# Interface mutations in a minibinder against UPF0102 protein DEA97_09160

The target was UPF0102 protein DEA97_09160 from Bacteroidota, possibly a single domain of it. Its site combined an exposed strand edge with a neighbouring helix bearing aromatic and acidic side chains.

Target sequence: MMNNIQLGNKGEKEAVDFLIFSGYKIIAKNWKKGKKEIDIIAKKNNTIAFIEVKTRSTDAFMDPAEAVDSKKQRNIIDAAEKYIIEKNLEEDIRFDIITLVKDSNNTRIEHYEDAFRSEPRFNHEY

Starting binder, 63 residues: RRVVSRFSFAQFGALQRIKREVEELGPEVDEDDIAERLRAADFDEEQIGNVLRYVRRAVRARR

Backbone model:
């Protein structure tokens, strides 16, 4: 029987597999800068997606976009800003949610592209 | 509205089996058989193309 740490790693591995089979290139997994973290960073075409992975059962009735609250969204956005600056990225940016929907030993995958957007914290006023 | 893409239980199960086969067989995998199995699992041709590109890369990366 797998321990809880191995079960957590399996869920992110499944999301990585889904992305690869969907034509993405995986750039980073579990990227961290201080307290900021991003589950998966992946690229397809000229777009880099910052991806949050969530697990739920089939019995849950929740909009996956609502499963990542405003505080979590801000944390992901802040982490992505640090990544963008560190890597000097010029690609288009997207924030996604992947939901692993579990039923016994079976998994289905839901991918919500552009699940939330960065909002400007400061506009340049002239 | 947000764009949603998904793999059903059957679709993801089929992909995990193909991944295992690629790991076990390497260059001996049969791409036409894989494509037929993906069509039977209700994947479209774009999705099948993505999987076959993965298969070719995985085979090429082995020594």
């Amino acid at each position: 029987m797998m321990n809880n740490i191995q079960l957590g790693n399996k869920g992110e591995k499944e999301a990585v597999d889904f992305l690869i089979f969907s034509g993405y290139k995986i750039i980073a997994k579990n990227w961290k800068k201080g307290k900021k973290e991003i589950d998966i960073i992946a690229k397809k075409n000229n777009t880099i997606a910052f991806i949050e992975v969530k697990t739920r059962s089939t019995d849950a009735f929740m909009d996956p976009a609502e499963a990542v609250d405003s505080k979590k969204q801000r944390n992901i956005i802040d982490a992505a800003e640090k990544y963008i600056i560190e890597k000097n990225l010029e690609e288009d940016i997207r924030f996604d949610i992947i939901t692993l929907v579990k039923d016994s030993n079976n998994t289905r995958i839901e991918h919500y592209e552009d699940a939330f957007r960065s909002e400007p914290r400061f506009n340049h006023e002239y | 509205r947000r764009v949603v893409s998904r793999f059903s239980f059957a679709q993801f199960g089929a992909l995990q089996r193909i991944k295992r086969e690629v790991e076990e067989l390497g260059p001996e995998v049969d791409e036409d058989d894989i494509a037929e199995r993906l069509r039977a699992a209700d994947f479209d041709e774009e999705q099948i193309g993505n999987v076959l590109r993965y298969v070719r890369r995985a085979v090429r990366a082995r020594r």

All structures and binding outcomes described here were computed, not measured. Each mutant was made from, and compared with, the running best, initially the starting binder. Mutated positions always refer to the binder.

## The paired strand and first helix

Mutant 1 changed V to W at position 4, S to Y at position 8 and F to N at position 9. The valine had touched target Y112, the serine had grazed target T107 and R108, and the phenylalanine had covered target D103 and N106–R108. The predicted grip neither tightened nor loosened. The binder shifted, and its N9 hydrogen-bonded to the backbone of target S104 and N105, perhaps offsetting the lost ring.

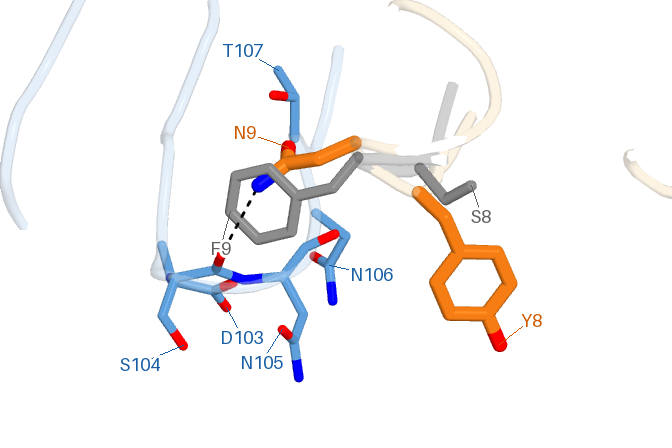
Positions 9 (F to N) and 8 (S to Y) near target D103–T107, with the old binder overlaid on the new pose, old side chains gray, new ones orange and target residues blue. Dashes in these pictures mark polar contacts in a single prediction; the text goes by what most predictions agree on, which may be fewer bonds.

Mutant 2 changed F to R at position 9, F to Q at position 12 and L to H at position 15. Binder F12 had bridged target E14, F18, T107 and I109, while L15 met target F21. This binder was predicted to grip worse. It shifted, positions 9 and 12 largely disengaged, and a backbone bond to target I109 disappeared, suggesting that polar side chains replaced the rings poorly.

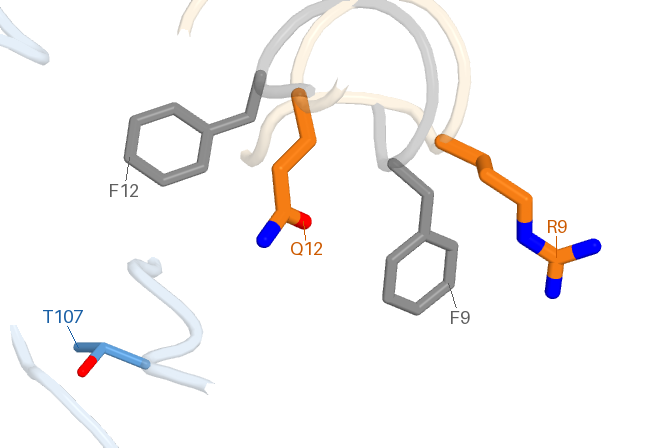
Positions 9 (F to R) and 12 (F to Q), with target T107.

Mutant 3 changed R to N at position 2, S to R at position 5 and K to R at position 19. These had contacted target D114 and A115, H111, and D17, respectively. The target was expected to be held more weakly. The H111 backbone bond and D17 salt bridge survived, so diminished contact at position 2 may have contributed.

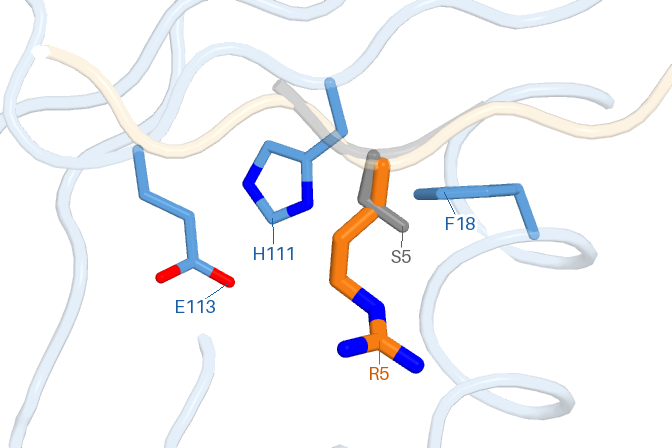
S to R at position 5, with target F18, H111 and E113.

Mutant 4 changed S to A at position 5, F to N at position 7 and Q to L at position 16. Binder F7 had rested against target F18 and paired with target I109, while the glutamine bonded to target D17. The modelled effect was to weaken binding greatly. No reliable arrangement emerged, possibly because aromatic packing had steadied the strand.

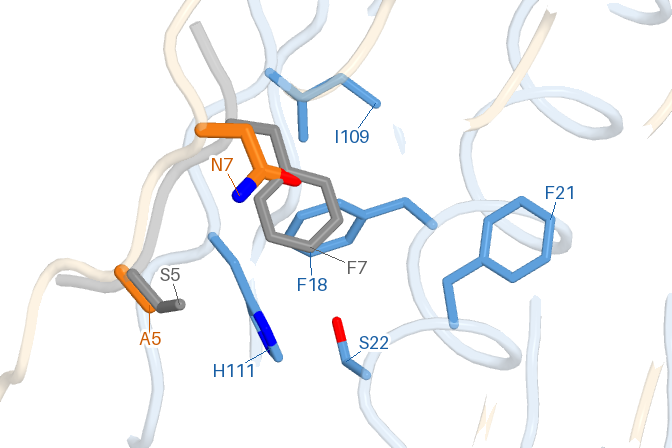
Positions 7 (F to N) and 5 (S to A), with target F18, I109 and H111.

Mutant 5 changed R to F at position 6, F to M at position 9 and L to V at position 15, previously against target E110, the D103 patch and F21. The result was a looser predicted binder. All three kept their partners, leaving the loss unexplained.

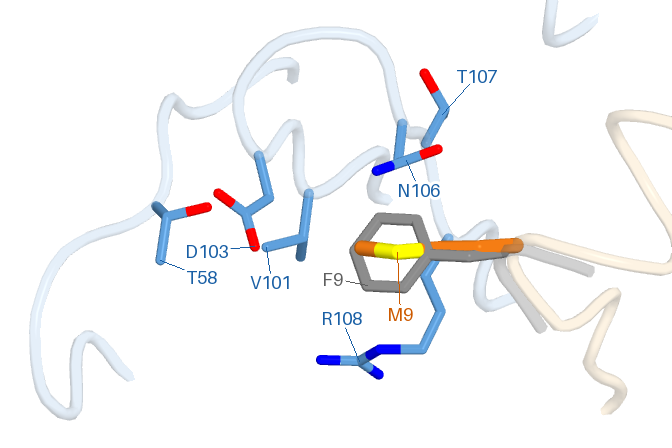
F to M at position 9, with target D103 and N106–R108.

Mutant 6 changed R to Y at position 2, F to R at position 9 and N to V at position 50. The asparagine had hydrogen-bonded to the backbone of target S22. Computed binding was reduced. Binder Y2 reached target P64 and binder V50 met target F21, but the new arginine approached target R108, plausibly causing repulsion.

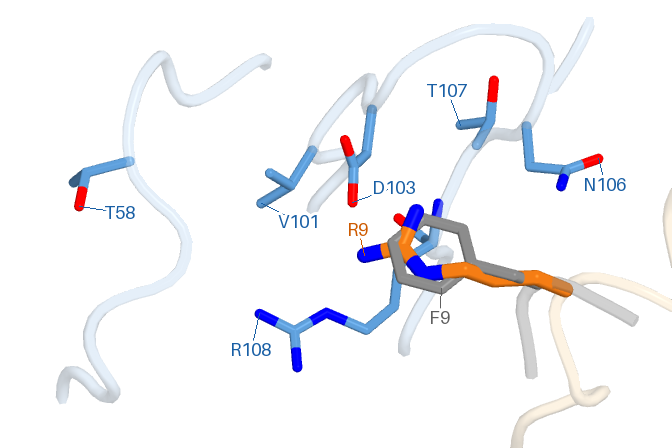
F to R at position 9, with target D103 and R108.

Mutant 7 changed R to I at position 6, F to G at position 12 and N to G at position 50, whose partners had included target E110, F18 and S22, respectively. The predicted grip loosened sharply. The binder could not be placed reliably; glycine may have both removed packing and destabilized its helices.

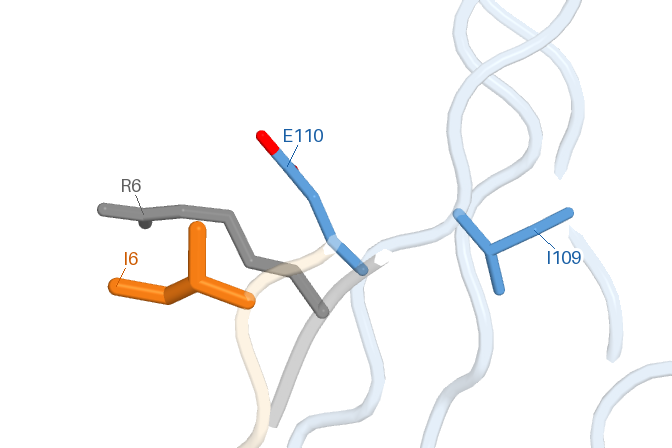
R to I at position 6, overlaid on the earlier pose, with target I109 and E110.

Mutant 8 changed V to P at position 3, V to T at position 4 and S to D at position 8. The valines had contacted target E113 and Y112. This binder was predicted to grip better and became the running best. Its P3 lay against target E110 and Y112, and its T4 bonded to the backbone of target H111 and E113, while the aspartate stayed peripheral. Improved strand pairing was a plausible cause.

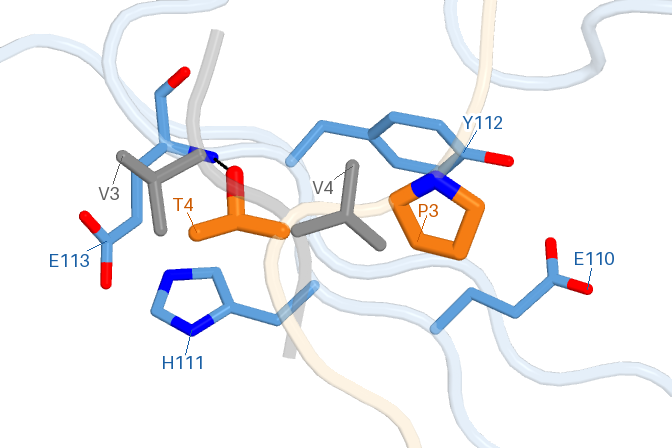
Positions 3 (V to P) and 4 (V to T), with target E110–E113.

## The helical face and adjoining strand

Mutant 9 changed R to S at position 6, L to A at position 15 and N to D at position 50. These had touched target E110, F21, and S22 and G23, respectively. The target was expected to be held far more weakly. Most contacts persisted, although the aspartate lost target G23; its charge may have suited this acidic helix poorly.

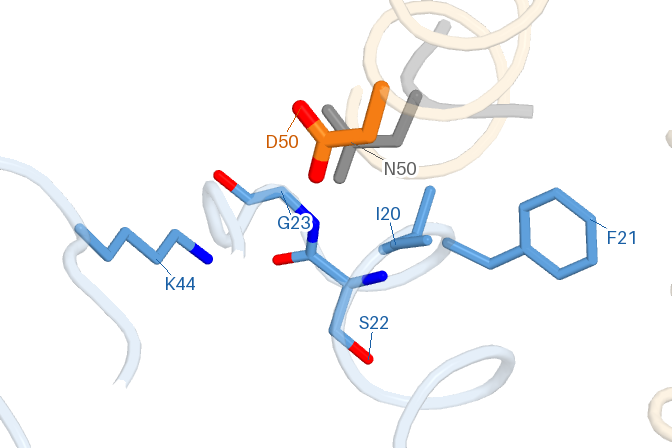
N to D at position 50, with target I20–G23 and K44.

Mutant 10 changed S to T at position 5, V to N at position 51 and R to Y at position 57. The serine had paired with target H111, the valine had touched target F21, and the arginine had lacked a stable partner. The modelled effect was to weaken binding greatly. The threonine gained target F18, but binder Y54 lost target F21, suggesting that polar asparagine disturbed a hydrophobic cluster.

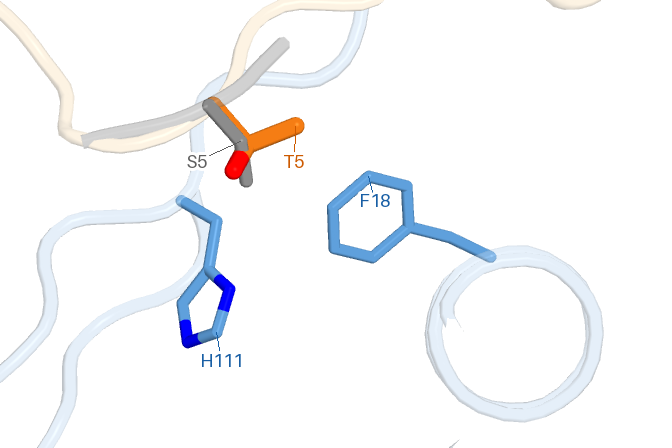
S to T at position 5, with target F18 and H111.

Mutant 11 changed R to Y at position 1, F to D at position 7 and F to N at position 9. The arginine had bonded to target E113, and binder F7 had contacted target F18 and F21. The result was a far looser predicted binder, with no dependable placement. A carboxylate facing two aromatic rings was probably costly.

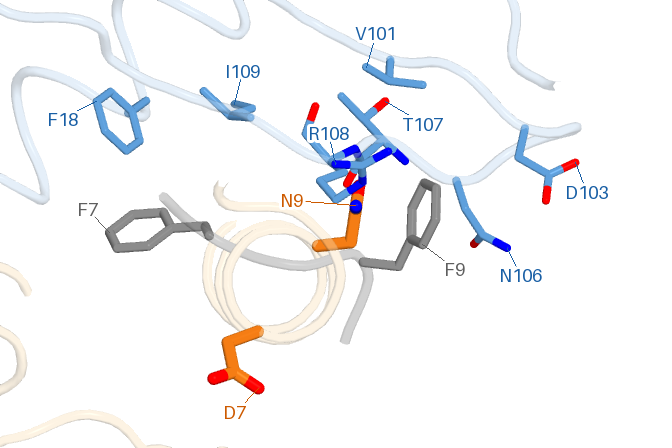
Positions 9 (F to N) and 7 (F to D), overlaid on the earlier pose, with target F18 and N106–I109.

Mutant 12 changed P to L at position 3, R to M at position 6 and F to Q at position 9, all previously against target strand residues. Computed binding fell steeply. The leucine and methionine retained target E110, but the glutamine reached only target N106, and binder R1 lost its hydrogen bond. Reduced coverage probably contributed.

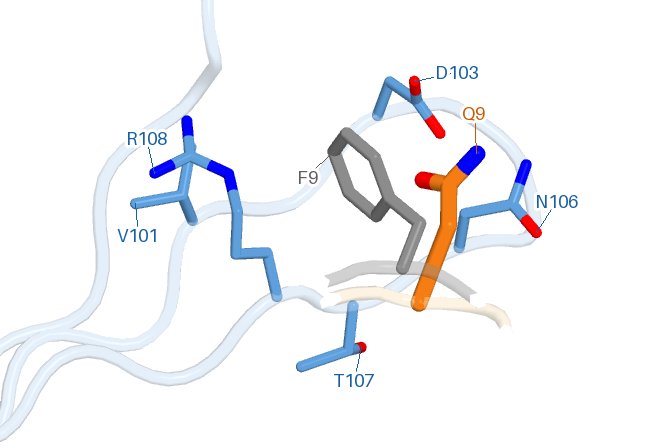
F to Q at position 9, with target D103 and N106–R108.

Mutant 13 changed R to P at positions 1 and 2, and R to S at position 6. The first two had lain near target Y112, the third against target E110. The predicted grip was essentially unchanged, and the mutations were not kept. The prolines only grazed the target and the serine retained its partner, suggesting that these arginines were dispensable here.

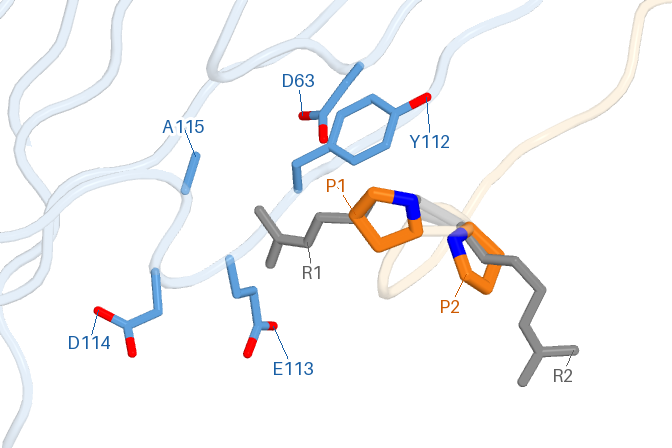
R to P at positions 1 and 2, with target D63 and Y112–A115.

Mutant 14 changed F to H at position 7, F to S at position 9 and Y to M at position 54. The tyrosine had covered target I20 and F21. This binder was predicted to grip far worse. Positions 7 and 54 both lost target F21, and the serine covered less surface. Pairing with target I109 survived, apparently insufficient without the packing.

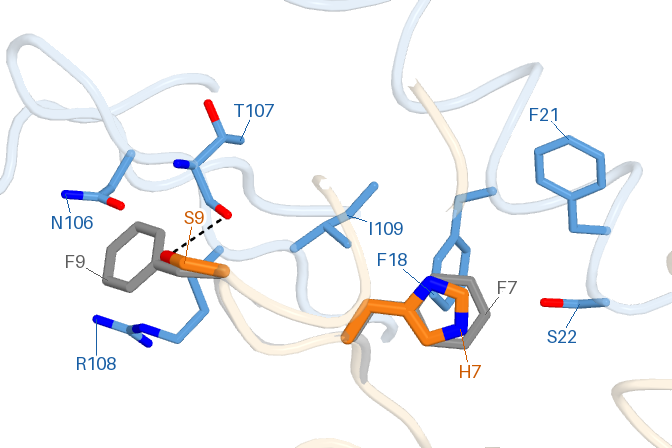
Positions 7 (F to H) and 9 (F to S), with target F18, F21 and N106–I109.

Mutant 15 changed F to L at position 12, K to D at position 19 and N to R at position 50. The ring had spanned the target's helix and strand, and the lysine had formed a salt bridge with target D17. A much weaker hold was expected, and no credible complex emerged. Charge reversal beside D17 was one likely cause.

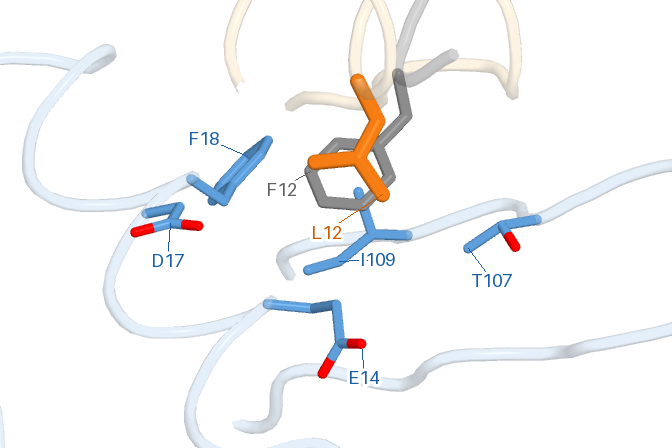
F to L at position 12, with target E14, D17, F18 and I109.

## The strand edge and its flanks

Mutant 16 changed R to N at position 2, T to W at position 4 and F to D at position 9. The threonine had bonded to target H111 and E113. The modelled effect was to weaken binding severely, leaving the pose uncertain. Tryptophan had been tolerated in mutant 1, so the altered background or accompanying mutations probably mattered.

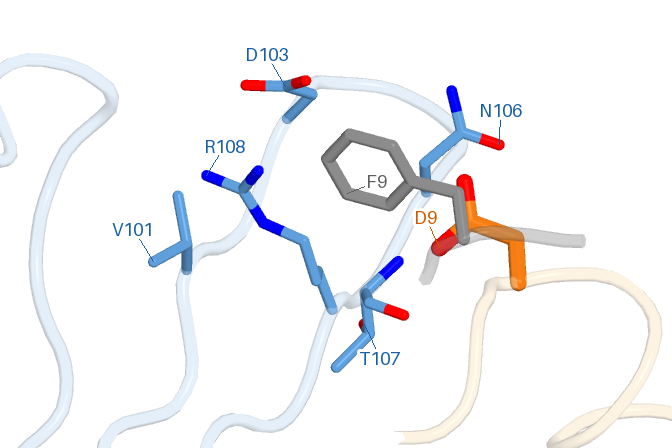
F to D at position 9, with target D103 and N106–R108.

Mutant 17 changed R to P at position 2, S to N at position 5 and L to A at position 15. These had respectively grazed target Y112, paired with H111 and touched F21. The result was a tighter predicted binder, which became the running best. The asparagine kept the pairing, touched target F18 and hydrogen-bonded to target S22. Binder Q16 and K19 joined the alanine against target F21, perhaps using the vacated space. The same alanine had appeared in mutant 9, so it did not guarantee a gain.

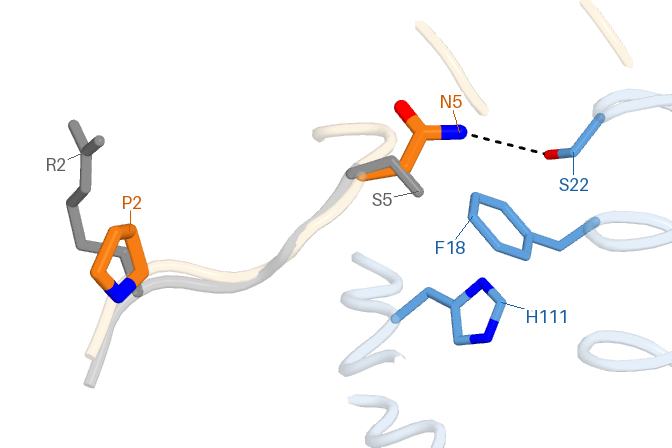
Positions 5 (S to N) and 2 (R to P), with target F18, S22 and H111.

Mutant 18 changed R to S at position 6, R to G at position 53 and R to Q at position 62. Binder R6 had formed a salt bridge with target E110 close to target R108; the others had no lasting contacts. Computed binding improved, and all three mutations were kept. The serine still touched target E110, while positions 53 and 62 remained uninvolved. Relief of charge repulsion was plausible but unproven, since mutants 9 and 13 had carried this serine without improving.

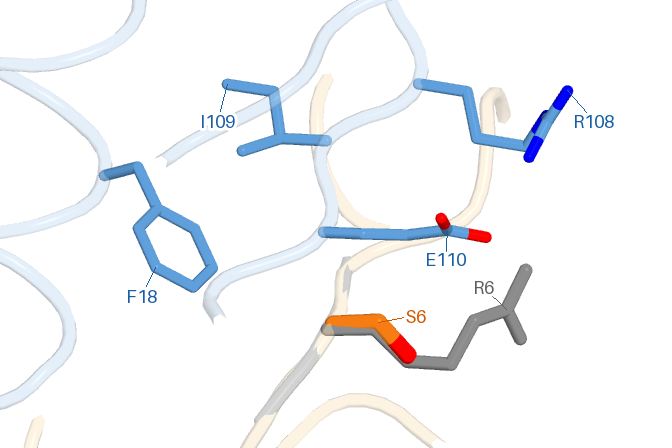
R to S at position 6, with target R108–E110.

## The whole interface

Mutant 18 was the overall best, with far better predicted binding than the start. It combined the mutations of mutants 8, 17 and 18.

Final sequence: RPPTNSFDFAQFGAAQRIKREVEELGPEVDEDDIAERLRAADFDEEQIGNVLGYVRRAVRAQR

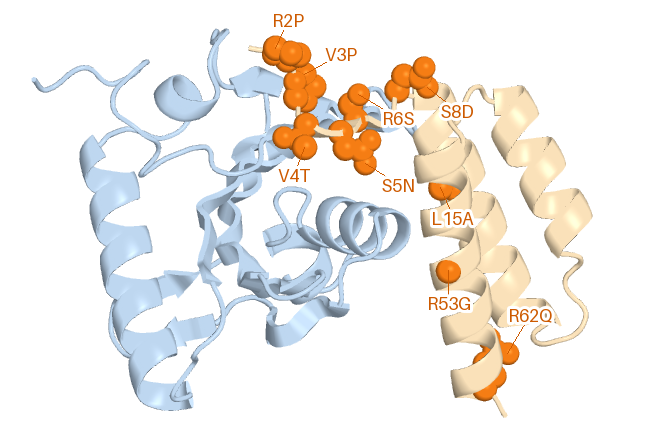
The final complex, with the target pale blue, the binder pale orange and side chains differing from the start as orange spheres.

Because mutations came in groups, individual preferences remained inferences. The predictions favored a binder strand paired with target I109 and H111, carrying proline at position 3, compact hydrogen-bonding residues at 4 and 5, and serine at 6. They favored phenylalanine at 7 against target F18 and F21, at 9 over the target's D103 patch, and at 12 between its helix and strand.

Around target F21, the favored binder offered nonpolar V51 and aromatic Y54, with alanine sufficient at 15. Its Q16 and K19 complemented target D17, and its neutral N50 met target S22. The predictions generally disfavored small or polar replacements for the interface rings, and like charges beside target D17 or R108.